Side-chain swaps in a minibinder against a Rieske 2Fe-2S domain-containing protein

The target is a Rieske 2Fe-2S domain-containing protein from a Nitrospinaceae bacterium.

Target sequence: MPPPPEQKVEKLSIPVNQIPLGSSLVVDLQGSPVIVIHIEEGFAAFSAVCTHLGCIVKWARDEKFFKCPCHAGFFDAKGNVISGPPPEPLHAIPIEVRDETIVFV

Starting binder sequence: RRERVRQALLYAFLRAAGAIAAFAEENGFPEFFEVFDREMDAVGKGPEDMLEALRRMREAVKDEELRRHIQREIERFRREIERIEREAAAQ

Backbone model:
Amino acid sequence: MPPPPEQKVEKLSIPVNQIPLGSSLVVDLQGSPVIVIHIEEGFAAFSAVCTHLGCIVKWARDEKFFKCPCHAGFFDAKGNVISGPPPEPLHAIPIEVRDETIVFV
Amino acid sequence: RRERVRQALLYAFLRAAGAIAAFAEENGFPEFFEVFDREMDAVGKGPEDMLEALRRMREAVKDEELRRHIQREIERFRREIERIEREAAAQ
């Protein structure tokens, strides 16, 4: 059996100052793309994989929604489907803020 | 306050646009998505531009079933604009 390909380094923590209010950051969590957003309620993280066909969603900071670039899938800041072909919400990824650092739990 | 109204109007537009796109994909109108992608530039604009974008989507379509679906979403969007703006004026 061939060895697995090289994986990206897992990010276990993100300093909160890397994601200013309104911004987002996509990180690799154990080979899976995760998008972290900073909204007025705090930080939230979701699988960045669109639930329709697996494209990587983008966060529209001024309009405050996720858009799948492949088809017209739209998700709100809680990852719920606003409309479009996606059948399910974005998968929420548990996080906490500890000592000015976002950690995946 | 004005940012909350803008976001509510945007989400109403996204609900209408996404419903149209879901119908078009489900019923096999792949050629529609070139018009759709072009008109989605309206997300950065006001509700009148959003409404006109939906109307241009409708005018670009020959299929009567898709045109009728787009028309229903236009009417829904207009009612949502009125509701949102009425509620904002009452505050």
């Amino acid at each position: 059996m061939p060895p697995p390909p090289e994986q990206k380094v897992e990010k276990l923590s993100i300093p909160v100052n890397q994601i200013p209010l309104g911004s987002s950051l996509v990180v690799d969590l154990q080979g899976s793309p995760v998008i972290v957003i900073h909204i007025e309620e705090g930080f939230a993280a979701f699988s960045a994989v669109c639930t329709h066909l697996g494209c990587i969603v983008k966060w529209a900071r001024d309009e405050k929604f996720f858009k799948c670039p492949c088809h017209a899938g739209f998700f709100d800041a809680k990852g719920n489907v606003i409309s479009g072909p996606p059948p399910e919400p974005l998968h929420a990824i548990p996080i906490e803020v500890r000592d000015e650092t976002i950690v995946f739990v | 306050r004005r940012e909350r109204v803008r976001q509510a109007l945007l989400y109403a537009f996204l609900r209408a646009a996404g419903a149209i796109a879901a119908f078009a994909e489900e019923n096999g109108f792949p050629e529609f998505f070139e018009v759709f992608d072009r008109e989605m530039d309206a997300v950065g604009k006001g509700p009148e531009d959003m409404l006109e974008a939906l109307r241009r989507m409708r005018e670009a379509v020959k299929d009567e079933e898709l045109r009728r679906h787009i028309q229903r979403e236009i009417e829904r969007f207009r009612r949502e604009i009125e509701r949102i703006e009425r509620e904002a004026a009452a505050q």

All structures and binding changes described here are predictions of a computational model, not experimental observations.

Trial 1. Gln7→Glu, in binder helix 1, ranks about level with the starting design, which remains the parent, the best design so far and the basis for the next swap. Gln7 only grazes target Glu63 and Lys64, and Glu7 makes no lasting contact. With an acidic and a basic neighbour, the new charge may have little net attraction to offer.

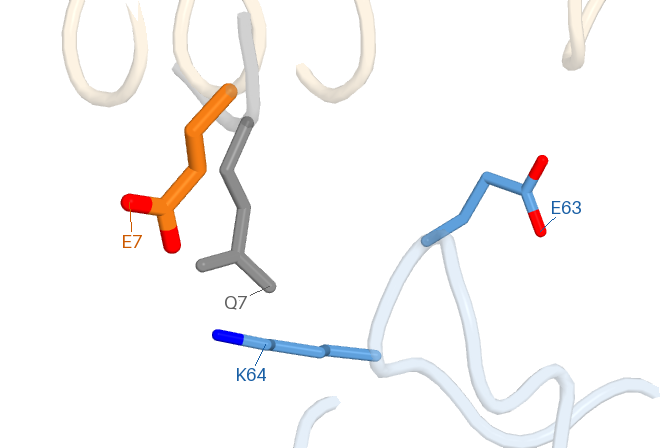
Gln7→Glu, with the old side chain in gray, the new one in orange, and target Glu63 and Lys64 in blue. Here and below, any dashes link polar atoms that lie close in one sampled model; only those that persist from model to model count as bonds in the text.

Trial 2. The predicted effect of Tyr11→Leu, in helix 1, is neutral, and the swap is not kept. Tyr11 hydrogen-bonds to the backbone of target Lys64 and lies against Asp76 and Ile82. Leucine keeps only the Ile82 contact, while binder Phe33 comes to rest on target His71. The ring and hydroxyl appear dispensable, unless the new contact compensates for them.

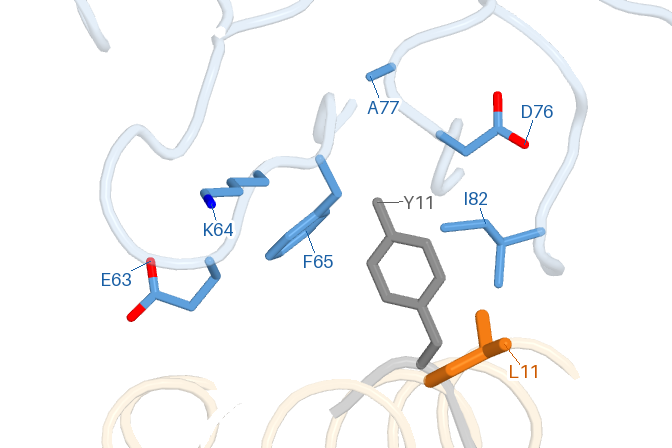
Tyr11→Leu with target Glu63, Lys64, Phe65, Asp76, Ala77 and Ile82.

Trial 3. Met50→Arg, in helix 3, outperforms the parent in silico and is carried forward. Neither side chain holds a contact with the target. Elsewhere, binder Ala22 meets target Pro85, binder Phe33 meets target His71, and binder Asp41 forms a salt bridge with target Lys67. The benefit seems indirect, perhaps arising from a shift in how the helices sit.

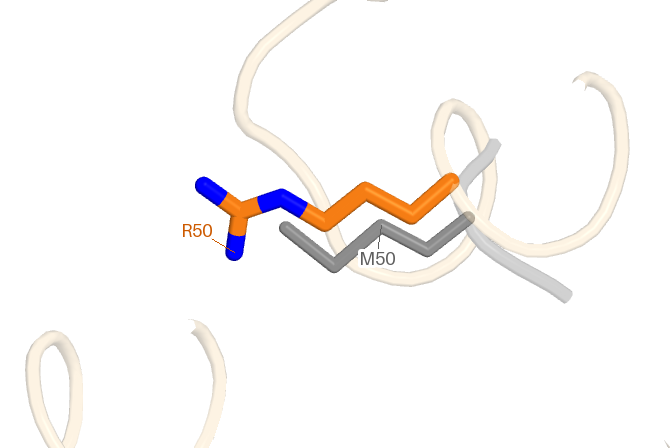
Met50→Arg, with no target residue near enough to draw.

Trial 4. Ala22→Ile, in helix 1, leaves the ranking essentially unchanged, so alanine stays. Both residues lie against the target loop at Gly84 and Pro85, and the branched side chain finds no new partner. Binder Gln7 and Tyr11 lose their hydrogen bonds to the target backbone at Glu63 and Lys64, and Tyr11 leaves target Asp76, at no evident cost.

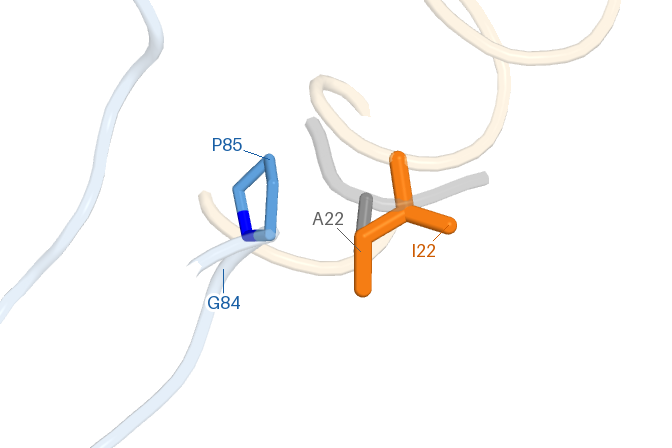
Ala22→Ile beside target Gly84 and Pro85.

Trial 5. Leu14→Ala, in helix 1, ranks far worse and is discarded. Leu14 nestles against a hydrophobic patch formed by target Phe65, Phe74 and Ile82, and its backbone hydrogen-bonds to target Ser83. With alanine, the binder cannot be placed reliably on the target. A methyl group is probably too small to cover this patch, leaving the helix without its anchor.

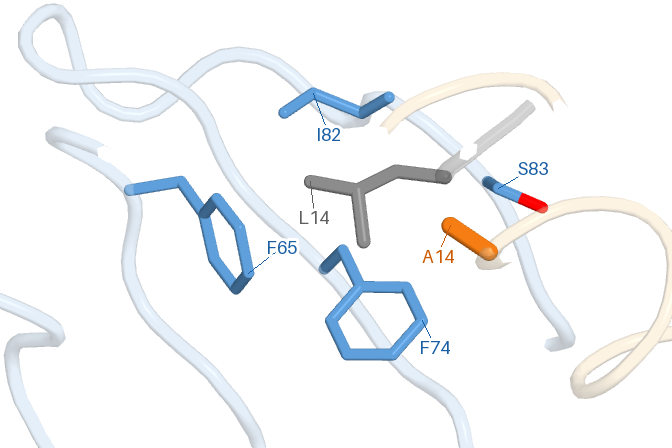
Leu14→Ala with target Phe65, Phe74, Ile82 and Ser83.

Trial 6. For Leu14→Met, the predicted effect is strongly negative, and leucine is retained. The contacts with target Phe65, Phe74 and Ile82 give way to an uncertain binding mode. Methionine is hydrophobic and similar to leucine in size, but unbranched and more flexible. Together with the alanine result, this suggests that the patch selects for shape as well as nonpolar bulk.

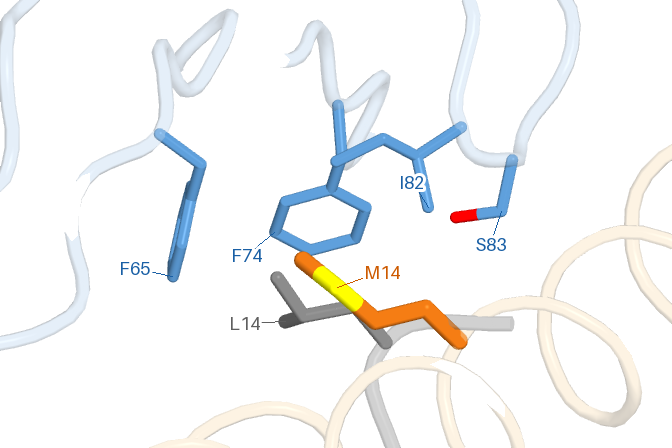
Leu14→Met with target Phe65, Phe74, Ile82 and Ser83.

Trial 7. Glu26→Lys, in helix 1, performs on a par with the parent and is not adopted. Neither residue steadily engages the target, which may be why the charge reversal is tolerated. Binder Val43 gains contact with target Glu63 and Phe65, while binder Leu10 leaves Phe65 and binder Asp41 loses its salt bridge to target Lys67. These changes may cancel.

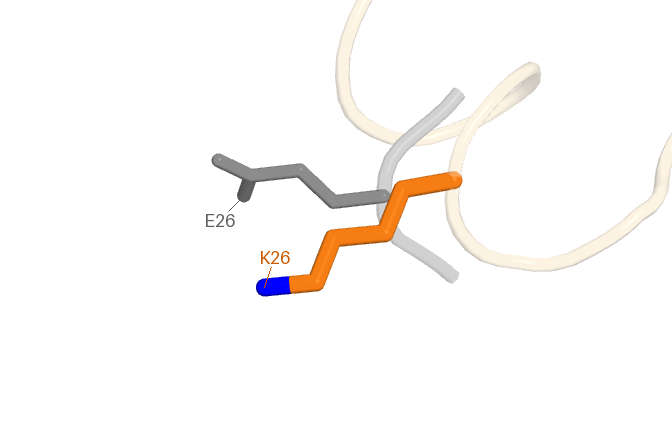
Glu26→Lys, with no target residue within drawing range.

Trial 8. Phe36→Leu, in helix 2, ranks better and gives the new parent. Phe36 rests on target Ala72 and Phe74, whereas leucine touches only Ala72. Binder Asp37 replaces Asp41 as the salt-bridge partner of target Lys67, binder Val43 reaches target Glu63 and Phe65, and binder Tyr11 loses its hydrogen bond to target Lys64. A smaller hydrophobic residue may let helix 2 settle more comfortably against the target's strands.

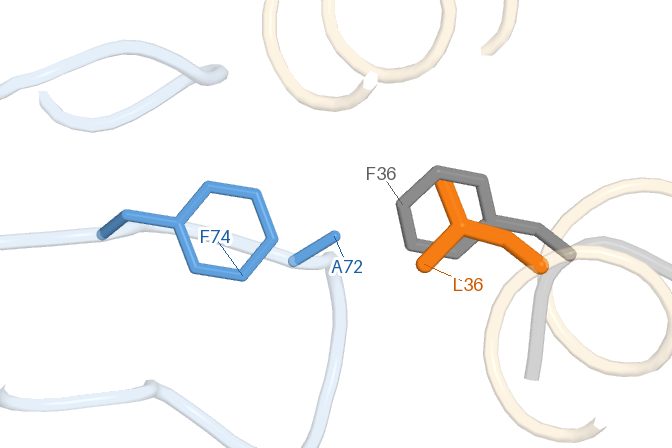
Phe36→Leu beside target Ala72 and Phe74.

Trial 9. Gly18→Asp, in helix 1, underperforms in silico by a wide margin and is dropped. Gly18 skims target Ala72, Phe74, Ser83 and Gly84, and the aspartate variant yields no dependable model of the complex. Glycine probably allows a close approach that leaves no room for a side chain, and burying a charge would add to the penalty.

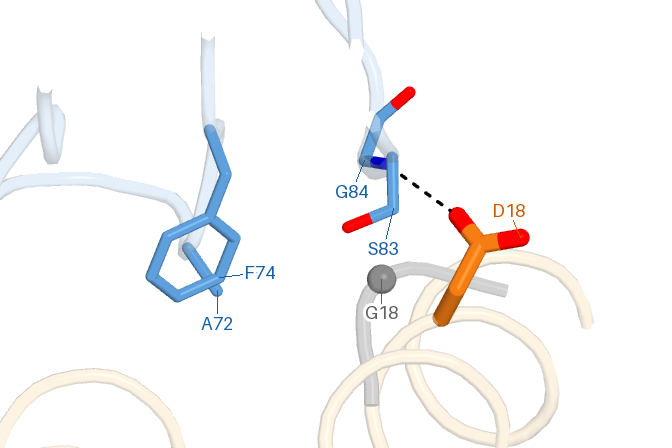
Gly18→Asp with target Ala72, Phe74, Ser83 and Gly84.

Trial 10. Ala19→Gly, in helix 1, makes no appreciable difference to the ranking, and the parent stands. Alanine brushes target Ser83, and glycine brushes both Ser83 and Gly84. The methyl group appears to contribute little to the interface.

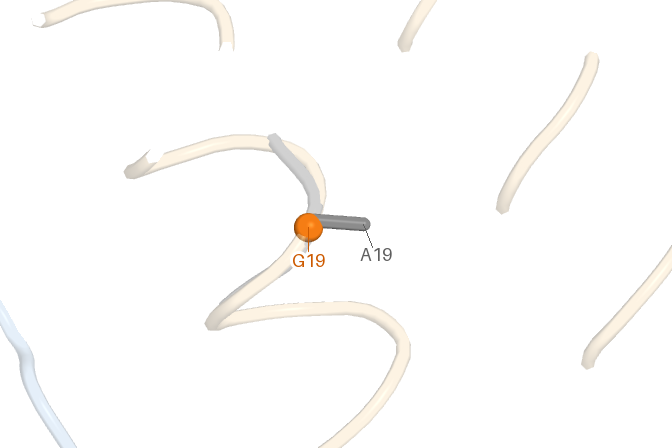
Ala19→Gly, with no target residue close enough to be shown.

Trial 11. The predicted effect of Ala22→Trp, in helix 1, is negative, so it is set aside. In this parent, Ala22 contacts target Gly84, and tryptophan adds Pro85. Binder Asp41 and Lys45 gain salt bridges to target Lys67 and Asp62, respectively, but binder Val43 loses target Glu63 and Phe65. Since isoleucine is tolerated in an earlier parent, the site seems to accept moderate bulk, whereas the large indole may tilt the binder.

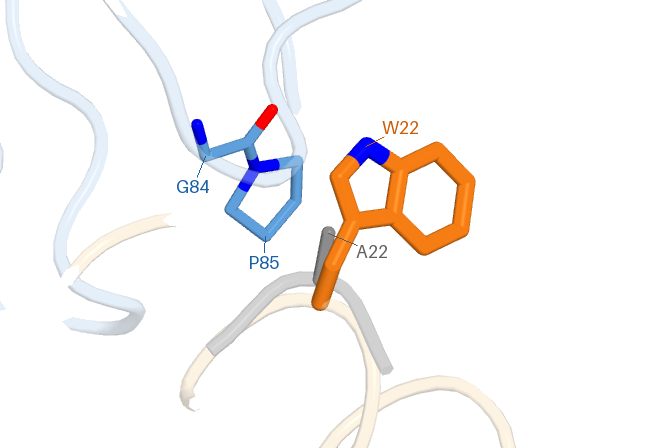
Ala22→Trp beside target Gly84 and Pro85.

Trial 12. Glu25→Asn, in helix 1, ranks about the same as the parent and is not kept. Glu25 lies against target His52 and hydrogen-bonds to it, while the shorter, neutral asparagine contacts target Pro85 instead. One loop contact apparently substitutes for the other.

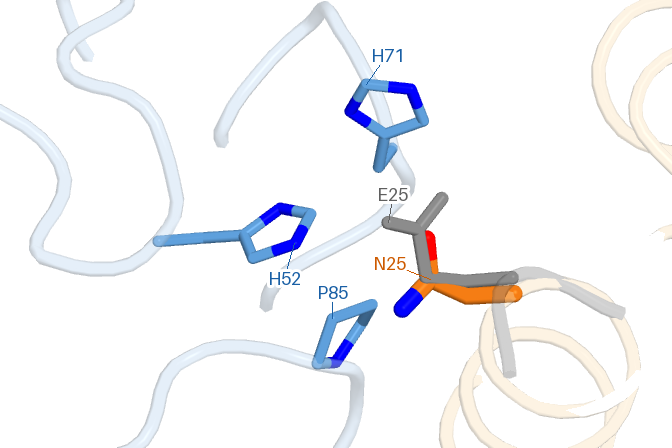
Glu25→Asn with target His52, His71 and Pro85.

Trial 13. With Arg15→Gln, in helix 1, the predicted effect is neutral, and arginine stays. Both long polar side chains make only glancing contact with target Ile82 and Ser83, so the positive charge seems unimportant here.

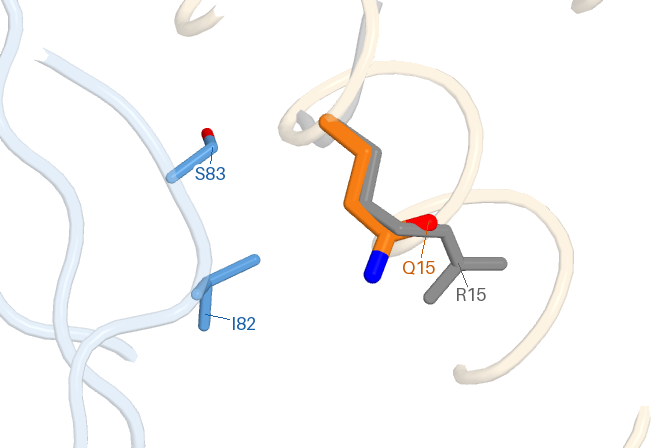
Arg15→Gln near target Ile82 and Ser83.

Trial 14. Gly18→Leu, in helix 1, ranks far worse and is rejected. Glycine's light contact with target Ala72, Phe74, Ser83 and Gly84 again gives way to a complex that cannot be modelled with confidence. Because a nonpolar residue fares as poorly as a charged one, lack of space is the likelier cause in both cases.

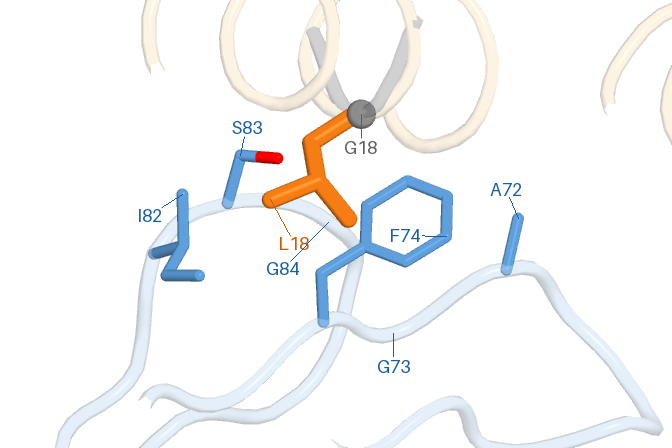
Gly18→Leu laid onto the parent's pose, with target Ala72, Gly73, Phe74, Ile82, Ser83 and Gly84.

Trial 15. Leu10→Phe, in helix 1, underperforms the parent in silico and is not carried forward. Leu10 contacts target Glu63, and phenylalanine also reaches Phe65. Binder Tyr11 regains its hydrogen bond to target Lys64, and binder Gly18 forms a backbone-to-backbone hydrogen bond with target Gly84. However, binder Val43 loses target Glu63 and Phe65, suggesting that the ring crowds helix 2 away from this shared surface.

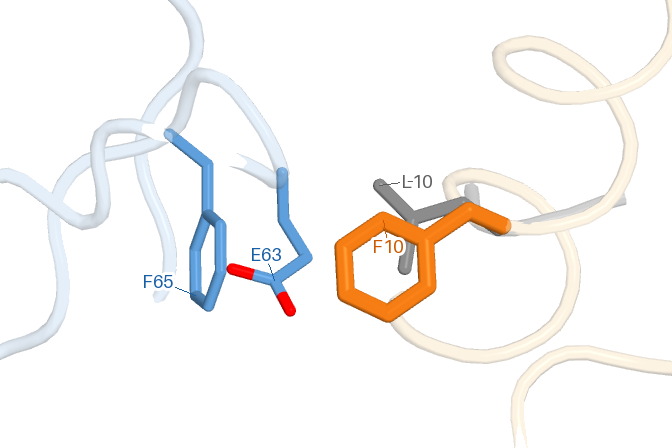
Leu10→Phe beside target Glu63 and Phe65.

Trial 16. The predicted effect of Leu10→Ala is positive, and this variant becomes the parent. Leucine's packing against target Glu63 shrinks to a faint touch. Binder Tyr11 now lies against target Phe65, and the Tyr11 and Gly18 hydrogen bonds of trial 15 appear again. Those bonds alone cannot explain the gain, since the phenylalanine variant has them too. Alanine probably lets helix 1 seat closely without displacing binder Val43.

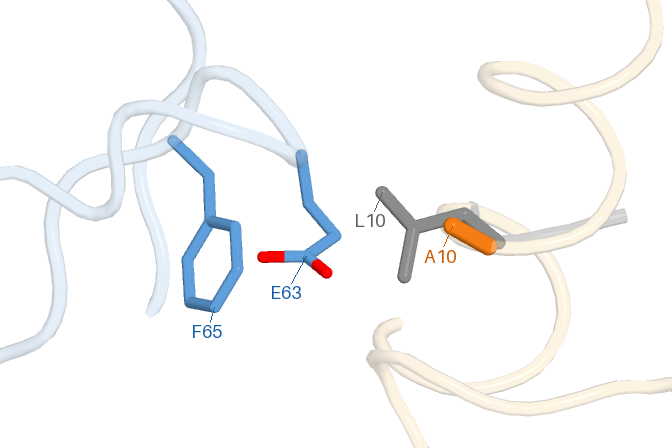
Leu10→Ala beside target Glu63 and Phe65.

Trial 17. Ile81→Val, in helix 4, ranks roughly level with the parent, which is retained. Neither residue has a persistent target contact, and the binder appears to tolerate the slightly smaller side chain.

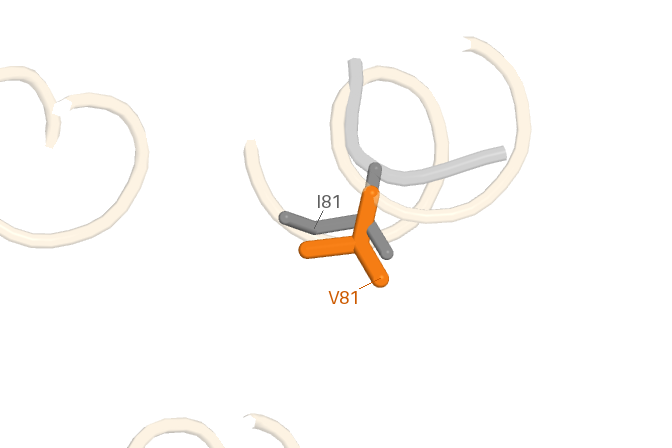
Ile81→Val, with no target residue near enough to appear.

The best design overall is Leu10→Ala/Phe36→Leu/Met50→Arg. It ranks far better than the starting design, and its interface is predicted with confidence.

Final binder sequence: RRERVRQALAYAFLRAAGAIAAFAEENGFPEFFEVLDREMDAVGKGPEDRLEALRRMREAVKDEELRRHIQREIERFRREIERIEREAAAQ

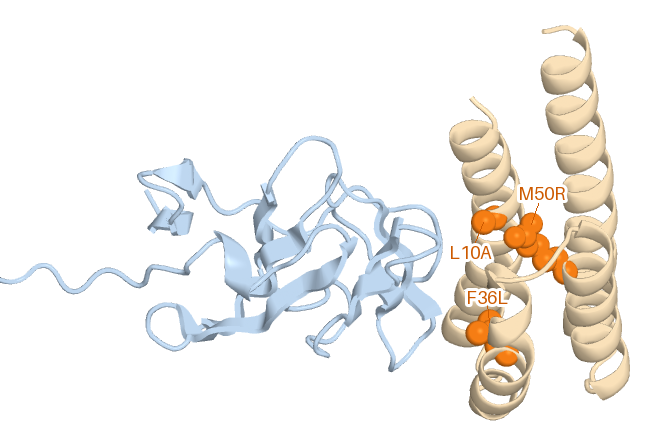
The whole final complex, with the target in pale blue, the binder in pale orange, and the side chains that differ from the start as orange spheres.

The predictions favor an interface built around binder Leu14 and Gly18 in helix 1. Leucine covers target Phe65, Phe74 and Ile82, while glycine lets the backbone approach and hydrogen-bond to target Gly84. Alanine or methionine at position 14, and aspartate or leucine at position 18, are the swaps most clearly to avoid.

Around this centre, the model prefers modest side chains: alanine at binder position 10, leucine at 36 against target Ala72, and alanine or isoleucine at 22 against target Gly84 and Pro85. Phenylalanine at 10 and tryptophan at 22 add contacts locally yet weaken predicted binding, and both cost binder Val43 its contact with target Glu63 and Phe65. Helix 2 also supplies hydrophobic Phe33 and Met40 against target His71 and Phe74, and acidic Asp37 opposite target Lys67, although none of these, nor Val43, is tested by a swap.

At the edges, binder Tyr11 and Glu25 make hydrogen bonds but each tolerates the replacement tried, and binder Glu3 forms an untested salt bridge with target Lys64. Away from the interface, arginine is favored over methionine at binder position 50, apparently through an indirect effect.